# An antibody Fv against ribosomal protein bS6

The target is small ribosomal subunit protein bS6 from Chloroflexota: MRVRNYELMYIIDPRAGGDEEYAAITDRVNGFITSAGATIADGEPLAPTGRRKLAYPIRHNSQDLTEGFYVFSQFQAEPQQIRVIERDIKLTESIMRYLLTVNE

The starting design is an antibody Fv: VH: EVQLVESGGGLVQPGGSLRLSCATSGYTSPFGWTHWMRQAPGKGLEWVAGIFPVLDEKSYADSVKGRFTISVDKSKNTLYLQMNSLRAEDTAVYYCAREIFERHNGKLVISLVWGQGTLVTVSS VL: DIQMTQSPSSLSASVGDRVTITCRASQDISKWLNWYQQKPGKAPKLLIYYASTLQSGVPSRFSGSGSGTDYTLTISSLQPEDFATYYCQQGYSLPYTFGAGTKVEIK

Predicted starting complex, target first:
Amino acid sequence: MRVRNYELMYIIDPRAGGDEEYAAITDRVNGFITSAGATIADGEPLAPTGRRKLAYPIRHNSQDLTEGFYVFSQFQAEPQQIRVIERDIKLTESIMRYLLTVNE
Amino acid sequence: EVQLVESGGGLVQPGGSLRLSCATSGYTSPFGWTHWMRQAPGKGLEWVAGIFPVLDEKSYADSVKGRFTISVDKSKNTLYLQMNSLRAEDTAVYYCAREIFERHNGKLVISLVWGQGTLVTVSS
Amino acid sequence: DIQMTQSPSSLSASVGDRVTITCRASQDISKWLNWYQQKPGKAPKLLIYYASTLQSGVPSRFSGSGSGTDYTLTISSLQPEDFATYYCQQGYSLPYTFGAGTKVEIK
Repeated sequence: MRVRNYELMYIIDPRAGGDEEYAAITDRVNGFITSAGATIADGEPLAPTGRRKLAYPIRHNSQDLTEGFYVFSQFQAEPQQIRVIERDIKLTESIMRYLLTVNE
Repeated sequence: EVQLVESGGGLVQPGGSLRLSCATSGYTSPFGWTHWMRQAPGKGLEWVAGIFPVLDEKSYADSVKGRFTISVDKSKNTLYLQMNSLRAEDTAVYYCAREIFERHNGKLVISLVWGQGTLVTVSS
Repeated sequence: DIQMTQSPSSLSASVGDRVTITCRASQDISKWLNWYQQKPGKAPKLLIYYASTLQSGVPSRFSGSGSGTDYTLTISSLQPEDFATYYCQQGYSLPYTFGAGTKVEIK
């Protein structure tokens, strides 16, 4: 019953392909959020901007990667919805890392 | 509007210590890097240290490694730089800078907000 | 570390001139390139970020362009208040690095 504001950042594997694949991954994550019953704060998350070097390599699918595509999203959700959203993000192979925080 | 205000600069002798503070006002995302930059008199700009607060990940320029420590007090929204074993070449105006996230034409763009600086002078 | 080569190191220009300053990175920085203006005794002022996005409150005579390794700051019609030193800075990877600066002087 407690609806809270969340901020999500996730990093897409640069090997996922071109701009169409990054957009498809972003749309999939949007779908995880809305299908769980949560509300995206700005109507949609921010699209990836471009490759950025990581502060240190991230190991993903048995490779160390030095770049990633950052996506930022804000949404409103209840705690049980967060568990579903996080599960679905974790199952998305093209997402190398995500961070989720509550925004006061 | 995000604003950064540095404080804590001053005159210190070689080998001394000083702690700089950077108070942040306005909303900032937890997912942005926060930095210290510096500029020696008559010289160009140099990156000194950065922290990614949500993960407590820190990085330092080689010239300051082992002598400077960057940290954040999240409850006060304040960035710190602890400077030890100061040398004459550390004399500079020190700036804090914070990454902020903006939407431009449906794309994420990362801007960098700077403070106005605080002077550190390391001299006998 | 990514080296930023800025040119020219200085230039002389008159009010109304078109001024172009270039910055070359030692590797692809994916448009993570900022431009700053600095006047003597003052803090650096962000003009342009992410290669081409104009900072709020900055006059439209300033523009930025480029991709990959090559980036350009343009002042379309130089004004008296534009006489300053300009720096580029890559934000692609740590340590962030700056160009050596371009001093724009009155002719």

All structures and effects on binding here are computed predictions, not laboratory measurements. H: and L: mark the binder's heavy and light chains, each numbered sequentially, and target residues have no prefix.

The heavy chain covers the target's strands, with H:Phe31 against Glu7, Leu8, Met9, Phe72, Leu99 and Thr101, and H:Leu108 against Leu46 and Phe72. The light chain meets the basic loop from Arg51 to Lys53. L:Asp28 forms a salt bridge with Arg51, and H:Glu99 with Arg52.

Each variant is built on and compared with the reference, the best design so far.

## H:Ser29Arg and H:Leu108Tyr

H:Ser29 hydrogen-bonds to Glu7, and H:Leu108 rests against Leu46 and Phe72. The pair is predicted to weaken binding greatly. No reliable pose emerges; either larger side chain may crowd the interface.

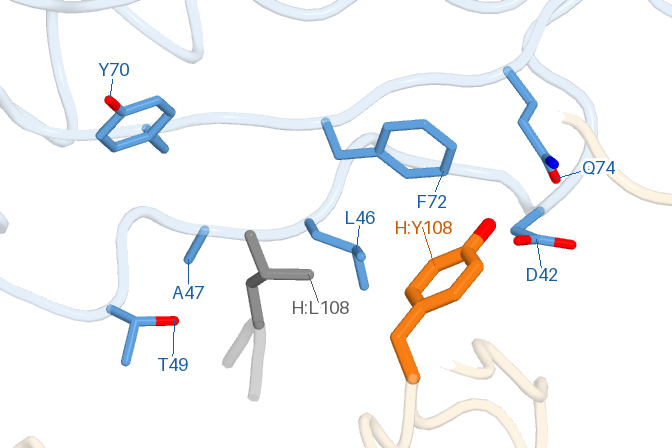
H:Leu108Tyr is laid onto the reference pose near Leu46 and Phe72, with the old side chain gray, the new one orange and target residues blue. These views use one predicted model apiece and draw its polar contacts as dashes; the description keeps to bonds found in a majority of the models.

## H:Phe31Leu and L:Tyr92Val

H:Phe31 covers the patch around Met9. L:Tyr92 lies along Arg51 to Lys53, hydrogen-bonds to Glu67 and pairs backbones with Lys53. These edits are expected to hurt, and the binder's placement becomes uncertain. Both remove an aromatic ring, plausibly sacrificing broad contact.

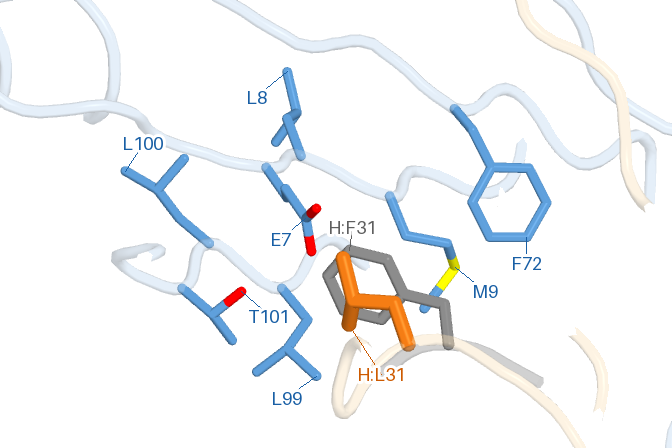
H:Phe31Leu is shown with Met9, Phe72 and Leu99.

## H:Lys107Arg and H:Leu108Gln

H:Lys107 grazes Ala47, while H:Leu108 makes nonpolar contact with Leu46 and Phe72. The variant is computed to be favorable and becomes the reference.

H:Gln108 keeps those neighbors, adds Val71 and hydrogen-bonds to the Phe72 backbone, while its own backbone bonds to Ala47 and Thr49. H:Arg107 stays peripheral, and L:Tyr50 loses its bond to Thr49. The glutamine amide may help by satisfying a backbone group that leucine cannot, though the edits are not separated.

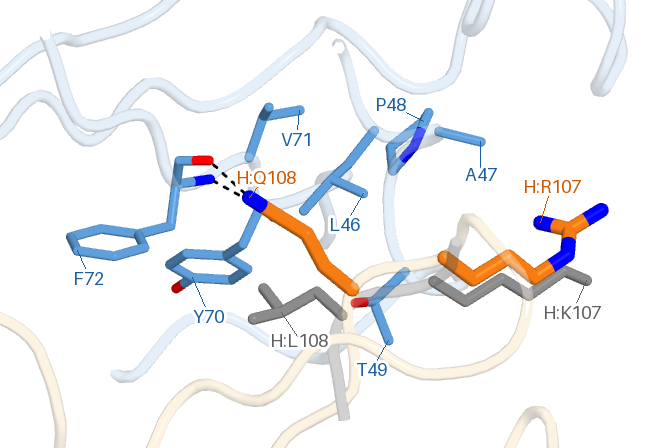
H:Leu108Gln and H:Lys107Arg are shown with Leu46, Ala47, Thr49 and Phe72.

## H:Phe101Tyr and L:Tyr92Asp

H:Phe101 leans on Phe72, and L:Tyr92 contacts Arg52, Lys53 and Glu67. Together the edits are expected to hurt badly. The pose is unresolved, but aspartate could repel Glu67, and the added hydroxyl may lack a partner.

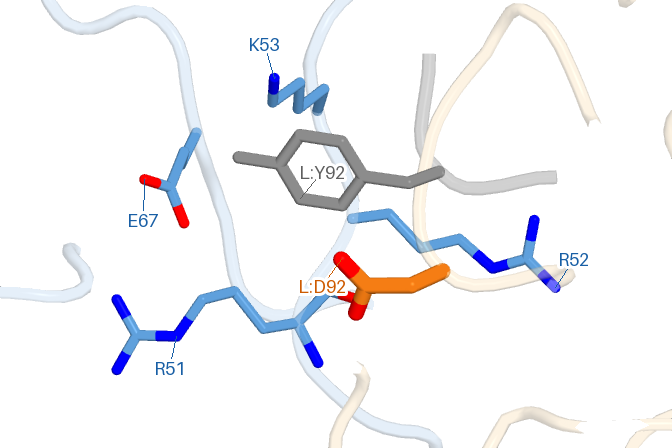
L:Tyr92Asp is shown with Arg52, Lys53 and Glu67.

## H:Thr28Val and H:Val109Leu

H:Thr28 has no consistent target contact, and H:Val109 only brushes Thr49. This pair is predicted to strengthen binding and is carried forward. Neither residue gains a contact, although H:Gln108 adds a backbone-to-backbone bond with Thr49. The contacts explain little; a shift in loop shape is possible.

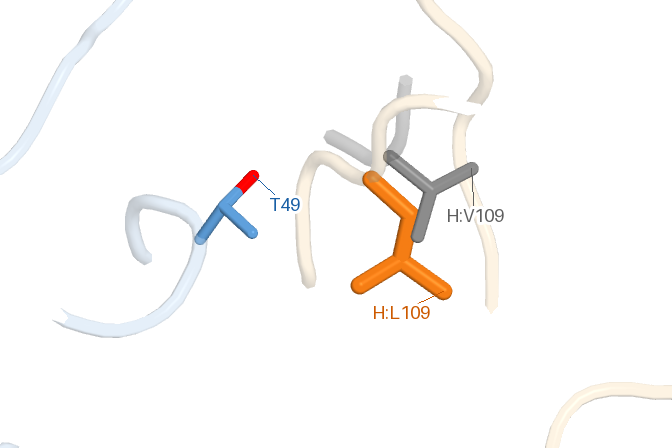
H:Val109Leu is shown beside Thr49.

## H:Gln108Leu and L:Tyr92Asn

H:Gln108 bonds to the Phe72 backbone, and L:Tyr92 to Glu67. The combination is computed to be highly unfavorable, with no dependable pose. Leucine cannot make the amide's bond, but it sat here in the starting design, so losing the tyrosine probably contributes too.

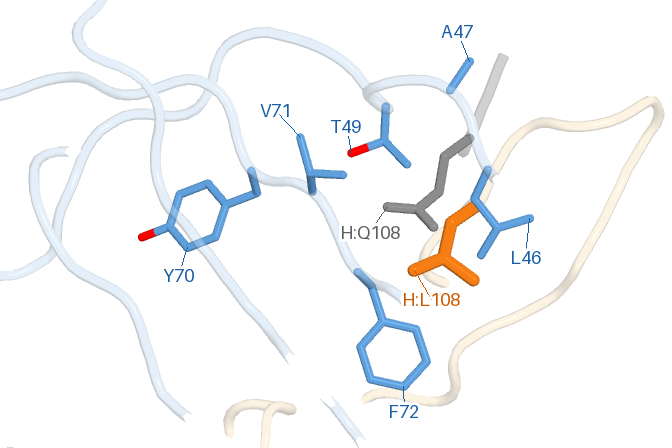
H:Gln108Leu is shown with Ala47, Val71 and Phe72.

## H:Phe31Trp and H:Phe101Met

Both phenylalanines touch Phe72, with H:Phe31 also covering the Met9 patch. The edits are predicted to weaken binding. H:Trp31 keeps the same neighbors, but H:Met101 hardly reaches Phe72 and H:Phe52 loses Met9. The larger indole may displace nearby residues, or methionine may replace ring contact poorly.

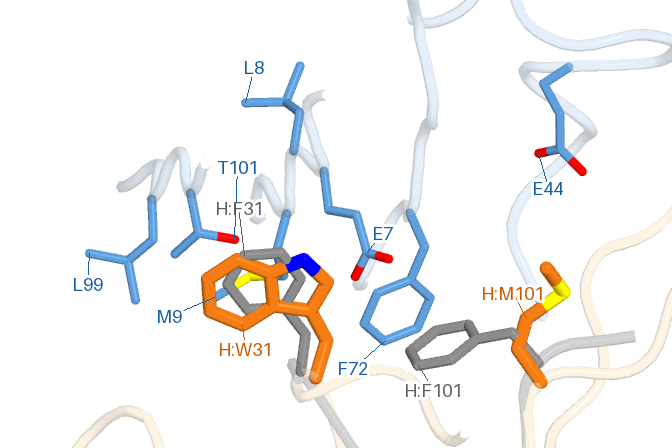
H:Phe31Trp and H:Phe101Met are shown with Met9, Phe72 and Leu99.

## H:Leu55Gln and L:Ser30Ala

H:Leu55 sits against Leu99, and L:Ser30 skims Arg51. The changes are expected to help, and this variant takes over as the reference.

H:Gln55 retains Leu99 and adds a hydrogen bond to Arg97, while L:Ala30 settles against Arg51. Glutamine plausibly suits this boundary between nonpolar and charged surface. CDR-H3 also trades contacts, gaining backbone bonds to Gly43 and Leu46 and losing others to Pro48 and Thr49, so the cause is uncertain.

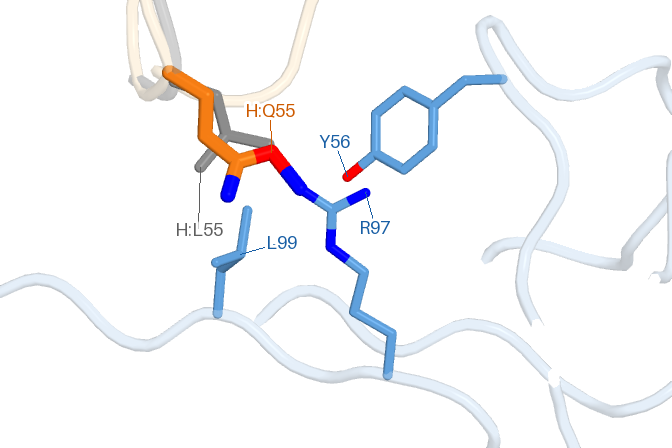
H:Leu55Gln is shown with Arg97 and Leu99.

## H:Phe31Lys and L:Tyr92Leu

H:Phe31 lies among Met9, Phe72 and Leu99, and L:Tyr92 spans Arg52, Lys53 and Glu67. Replacing both is predicted to weaken binding sharply, leaving the pose in doubt. Lysine would put a charge on a largely nonpolar patch, and leucine lacks a hydroxyl for Glu67.

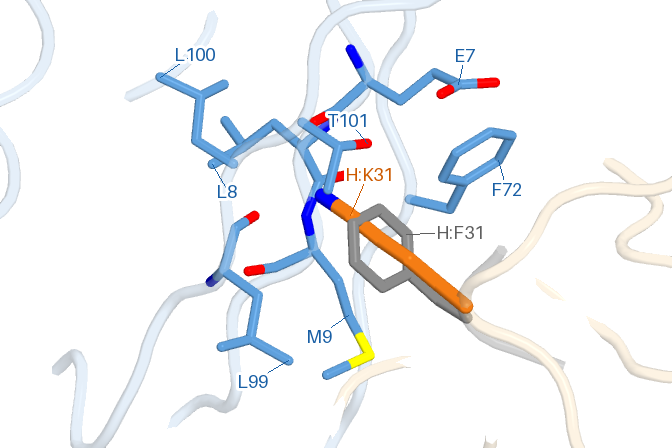
H:Phe31Lys is laid onto the reference pose near Met9, Phe72 and Leu99.

## H:Gln108Ile and L:Trp32Arg

H:Gln108 touches Pro45 and Val71 and bonds to Phe72. L:Trp32 lines Thr49 through Arg52 and bonds to the Arg51 backbone. The variant is computed to be strongly unfavorable and finds no convincing placement. Isoleucine has no amide, and arginine would bring positive charge to an already basic loop.

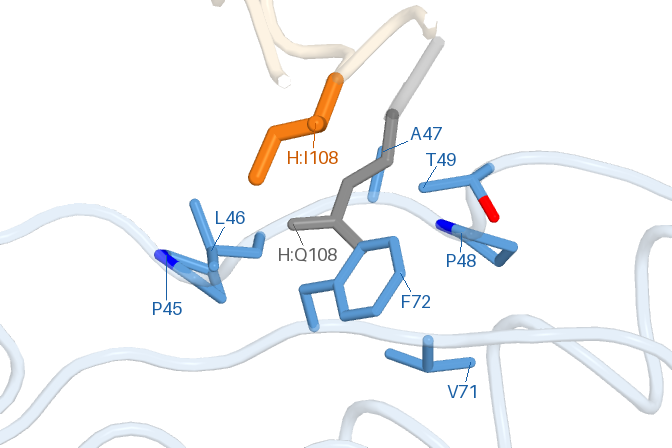
H:Gln108Ile is shown with Pro45, Val71 and Phe72.

## H:Glu99Gln and L:Ser93Tyr

H:Glu99 pairs with Arg52, and L:Ser93 touches Lys53. These edits are expected to hurt considerably. With no trustworthy pose, either the loss of the salt bridge or the bulk added beside Lys53 could be responsible.

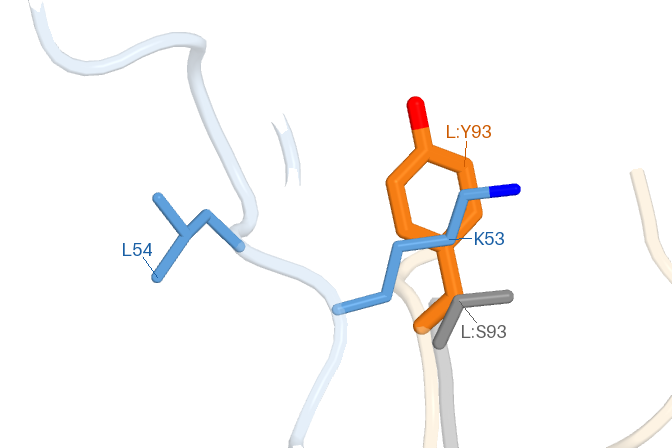
L:Ser93Tyr is shown with Lys53 and Leu54.

## H:Gln108Asn and L:Tyr50Leu

H:Gln108 reaches the Phe72 backbone, and L:Tyr50 rests on Gly50. The pair is predicted to weaken binding substantially. H:Asn108 touches Leu46 and Phe72 but lacks the backbone bonds to Phe72 and Ala47, while L:Leu50 makes no steady contact. The shorter amide may fall out of reach, though the lost ring could matter as well.

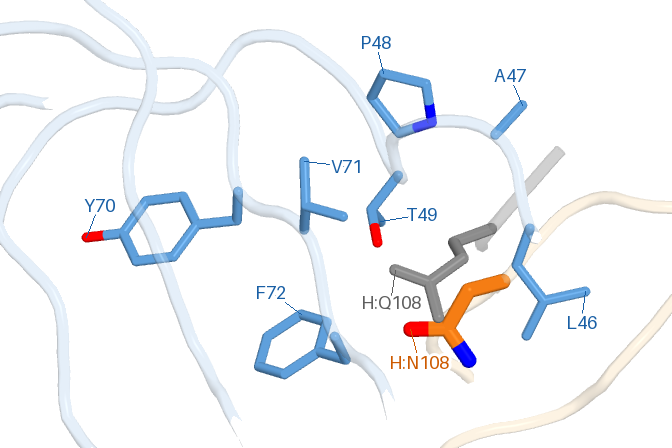
H:Gln108Asn is shown with Leu46, Ala47 and Phe72.

## H:Ile110Thr and L:Tyr92Arg

H:Ile110 contacts Thr49, and L:Tyr92 lies against Arg52 and Lys53. The result is computed to be very unfavorable, and the complex is poorly defined. Arginine could pair with Glu67 but may be repelled by its basic neighbors, while threonine offers less nonpolar surface.

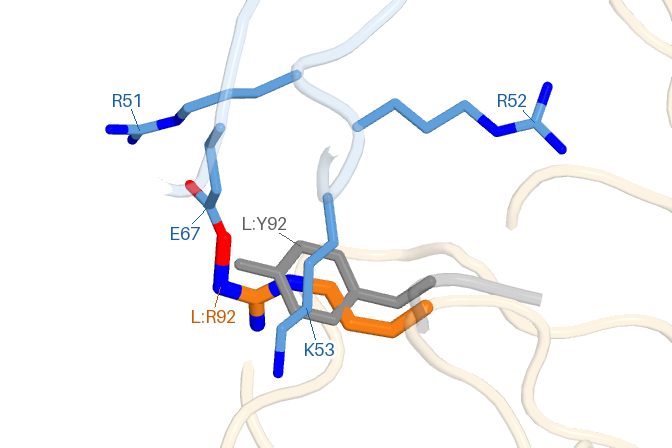
L:Tyr92Arg is shown with Arg52, Lys53 and Glu67.

## L:Gly91Thr and L:Tyr92Asp

The L:Gly91 backbone bonds to Arg52, next to L:Tyr92 and its bonds to Lys53 and Glu67. This variant is expected to hurt severely. L:Asp92 gains a salt bridge with Lys53 but loses Arg52, Glu67 and the backbone pairing, and L:Thr91 loses its bond. The new charge pair apparently cannot replace that network.

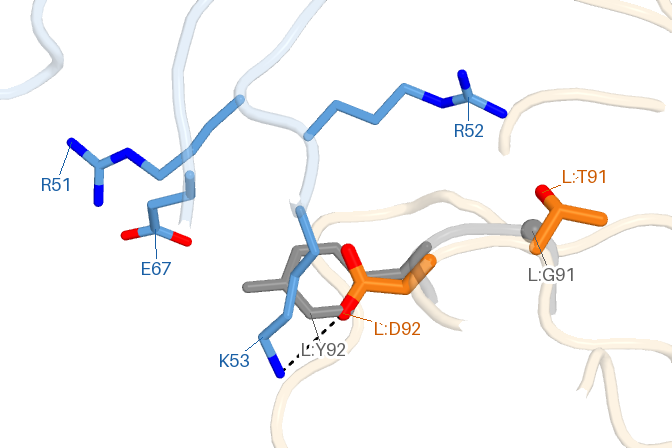
L:Tyr92Asp and L:Gly91Thr are shown with Arg52, Lys53 and Glu67.

## L:Tyr50Trp and L:Tyr92Pro

L:Tyr50 touches Gly50, and L:Tyr92 pairs backbones with Lys53. The edits are predicted to weaken binding greatly, and no clear pose results. Proline lacks both the ring hydroxyl and a backbone NH and may distort CDR-L3, while tryptophan may crowd Gly50.

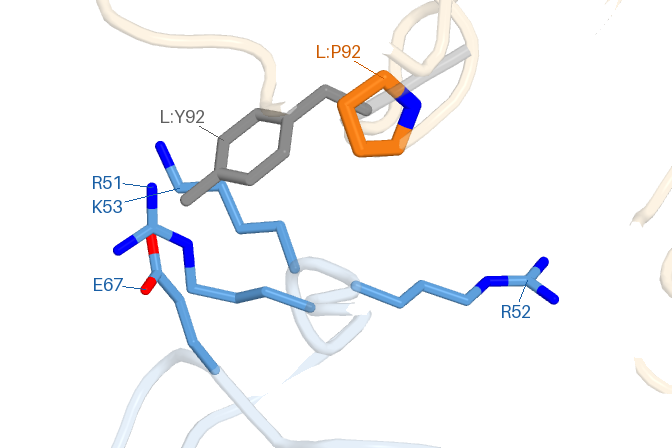
L:Tyr92Pro is shown with Arg52, Lys53 and Glu67.

## The resulting design

The best design overall is: VH: EVQLVESGGGLVQPGGSLRLSCATSGYVSPFGWTHWMRQAPGKGLEWVAGIFPVQDEKSYADSVKGRFTISVDKSKNTLYLQMNSLRAEDTAVYYCAREIFERHNGRQLISLVWGQGTLVTVSS VL: DIQMTQSPSSLSASVGDRVTITCRASQDIAKWLNWYQQKPGKAPKLLIYYASTLQSGVPSRFSGSGSGTDYTLTISSLQPEDFATYYCQQGYSLPYTFGAGTKVEIK

It carries H:Thr28Val, H:Leu55Gln, H:Lys107Arg, H:Leu108Gln, H:Val109Leu and L:Ser30Ala. It is predicted to bind far more strongly than the start, with a confidently modelled interface.

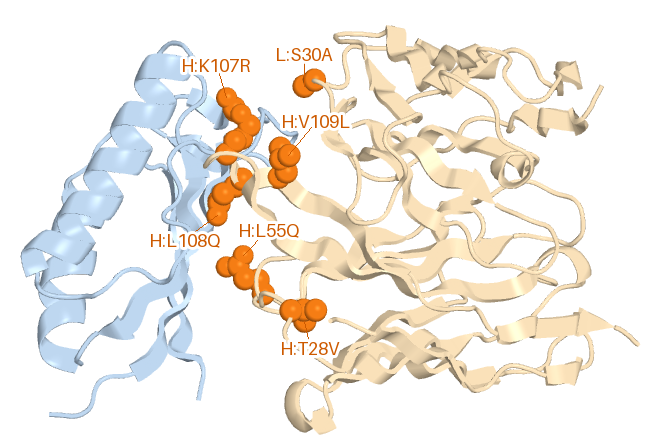
The final complex shows the target in pale blue, the binder in pale orange and the changed side chains as orange spheres.

## What the target favors

Because every variant pairs edits, preferences at single positions remain inferences. On the strands, the predictions favor phenylalanine at H:31, over Met9, Phe72 and Leu99, and at H:101, beside Phe72. They favor glutamine at H:108 and H:55, where it combines nonpolar contact with a hydrogen bond to the Phe72 backbone or to Arg97.

Along the basic loop, they favor keeping L:Trp32 and L:Tyr92 for broad contact and hydrogen bonding, L:Gly91 for its backbone bond, and acidic L:Asp28 and H:Glu99 opposite Arg51 and Arg52. Every variant replacing L:Tyr92 is computed to be unfavorable.

The predictions argue against removing these aromatic rings, placing charge at H:31, shortening or removing the H:108 amide, and adding positive charge beside the basic loop.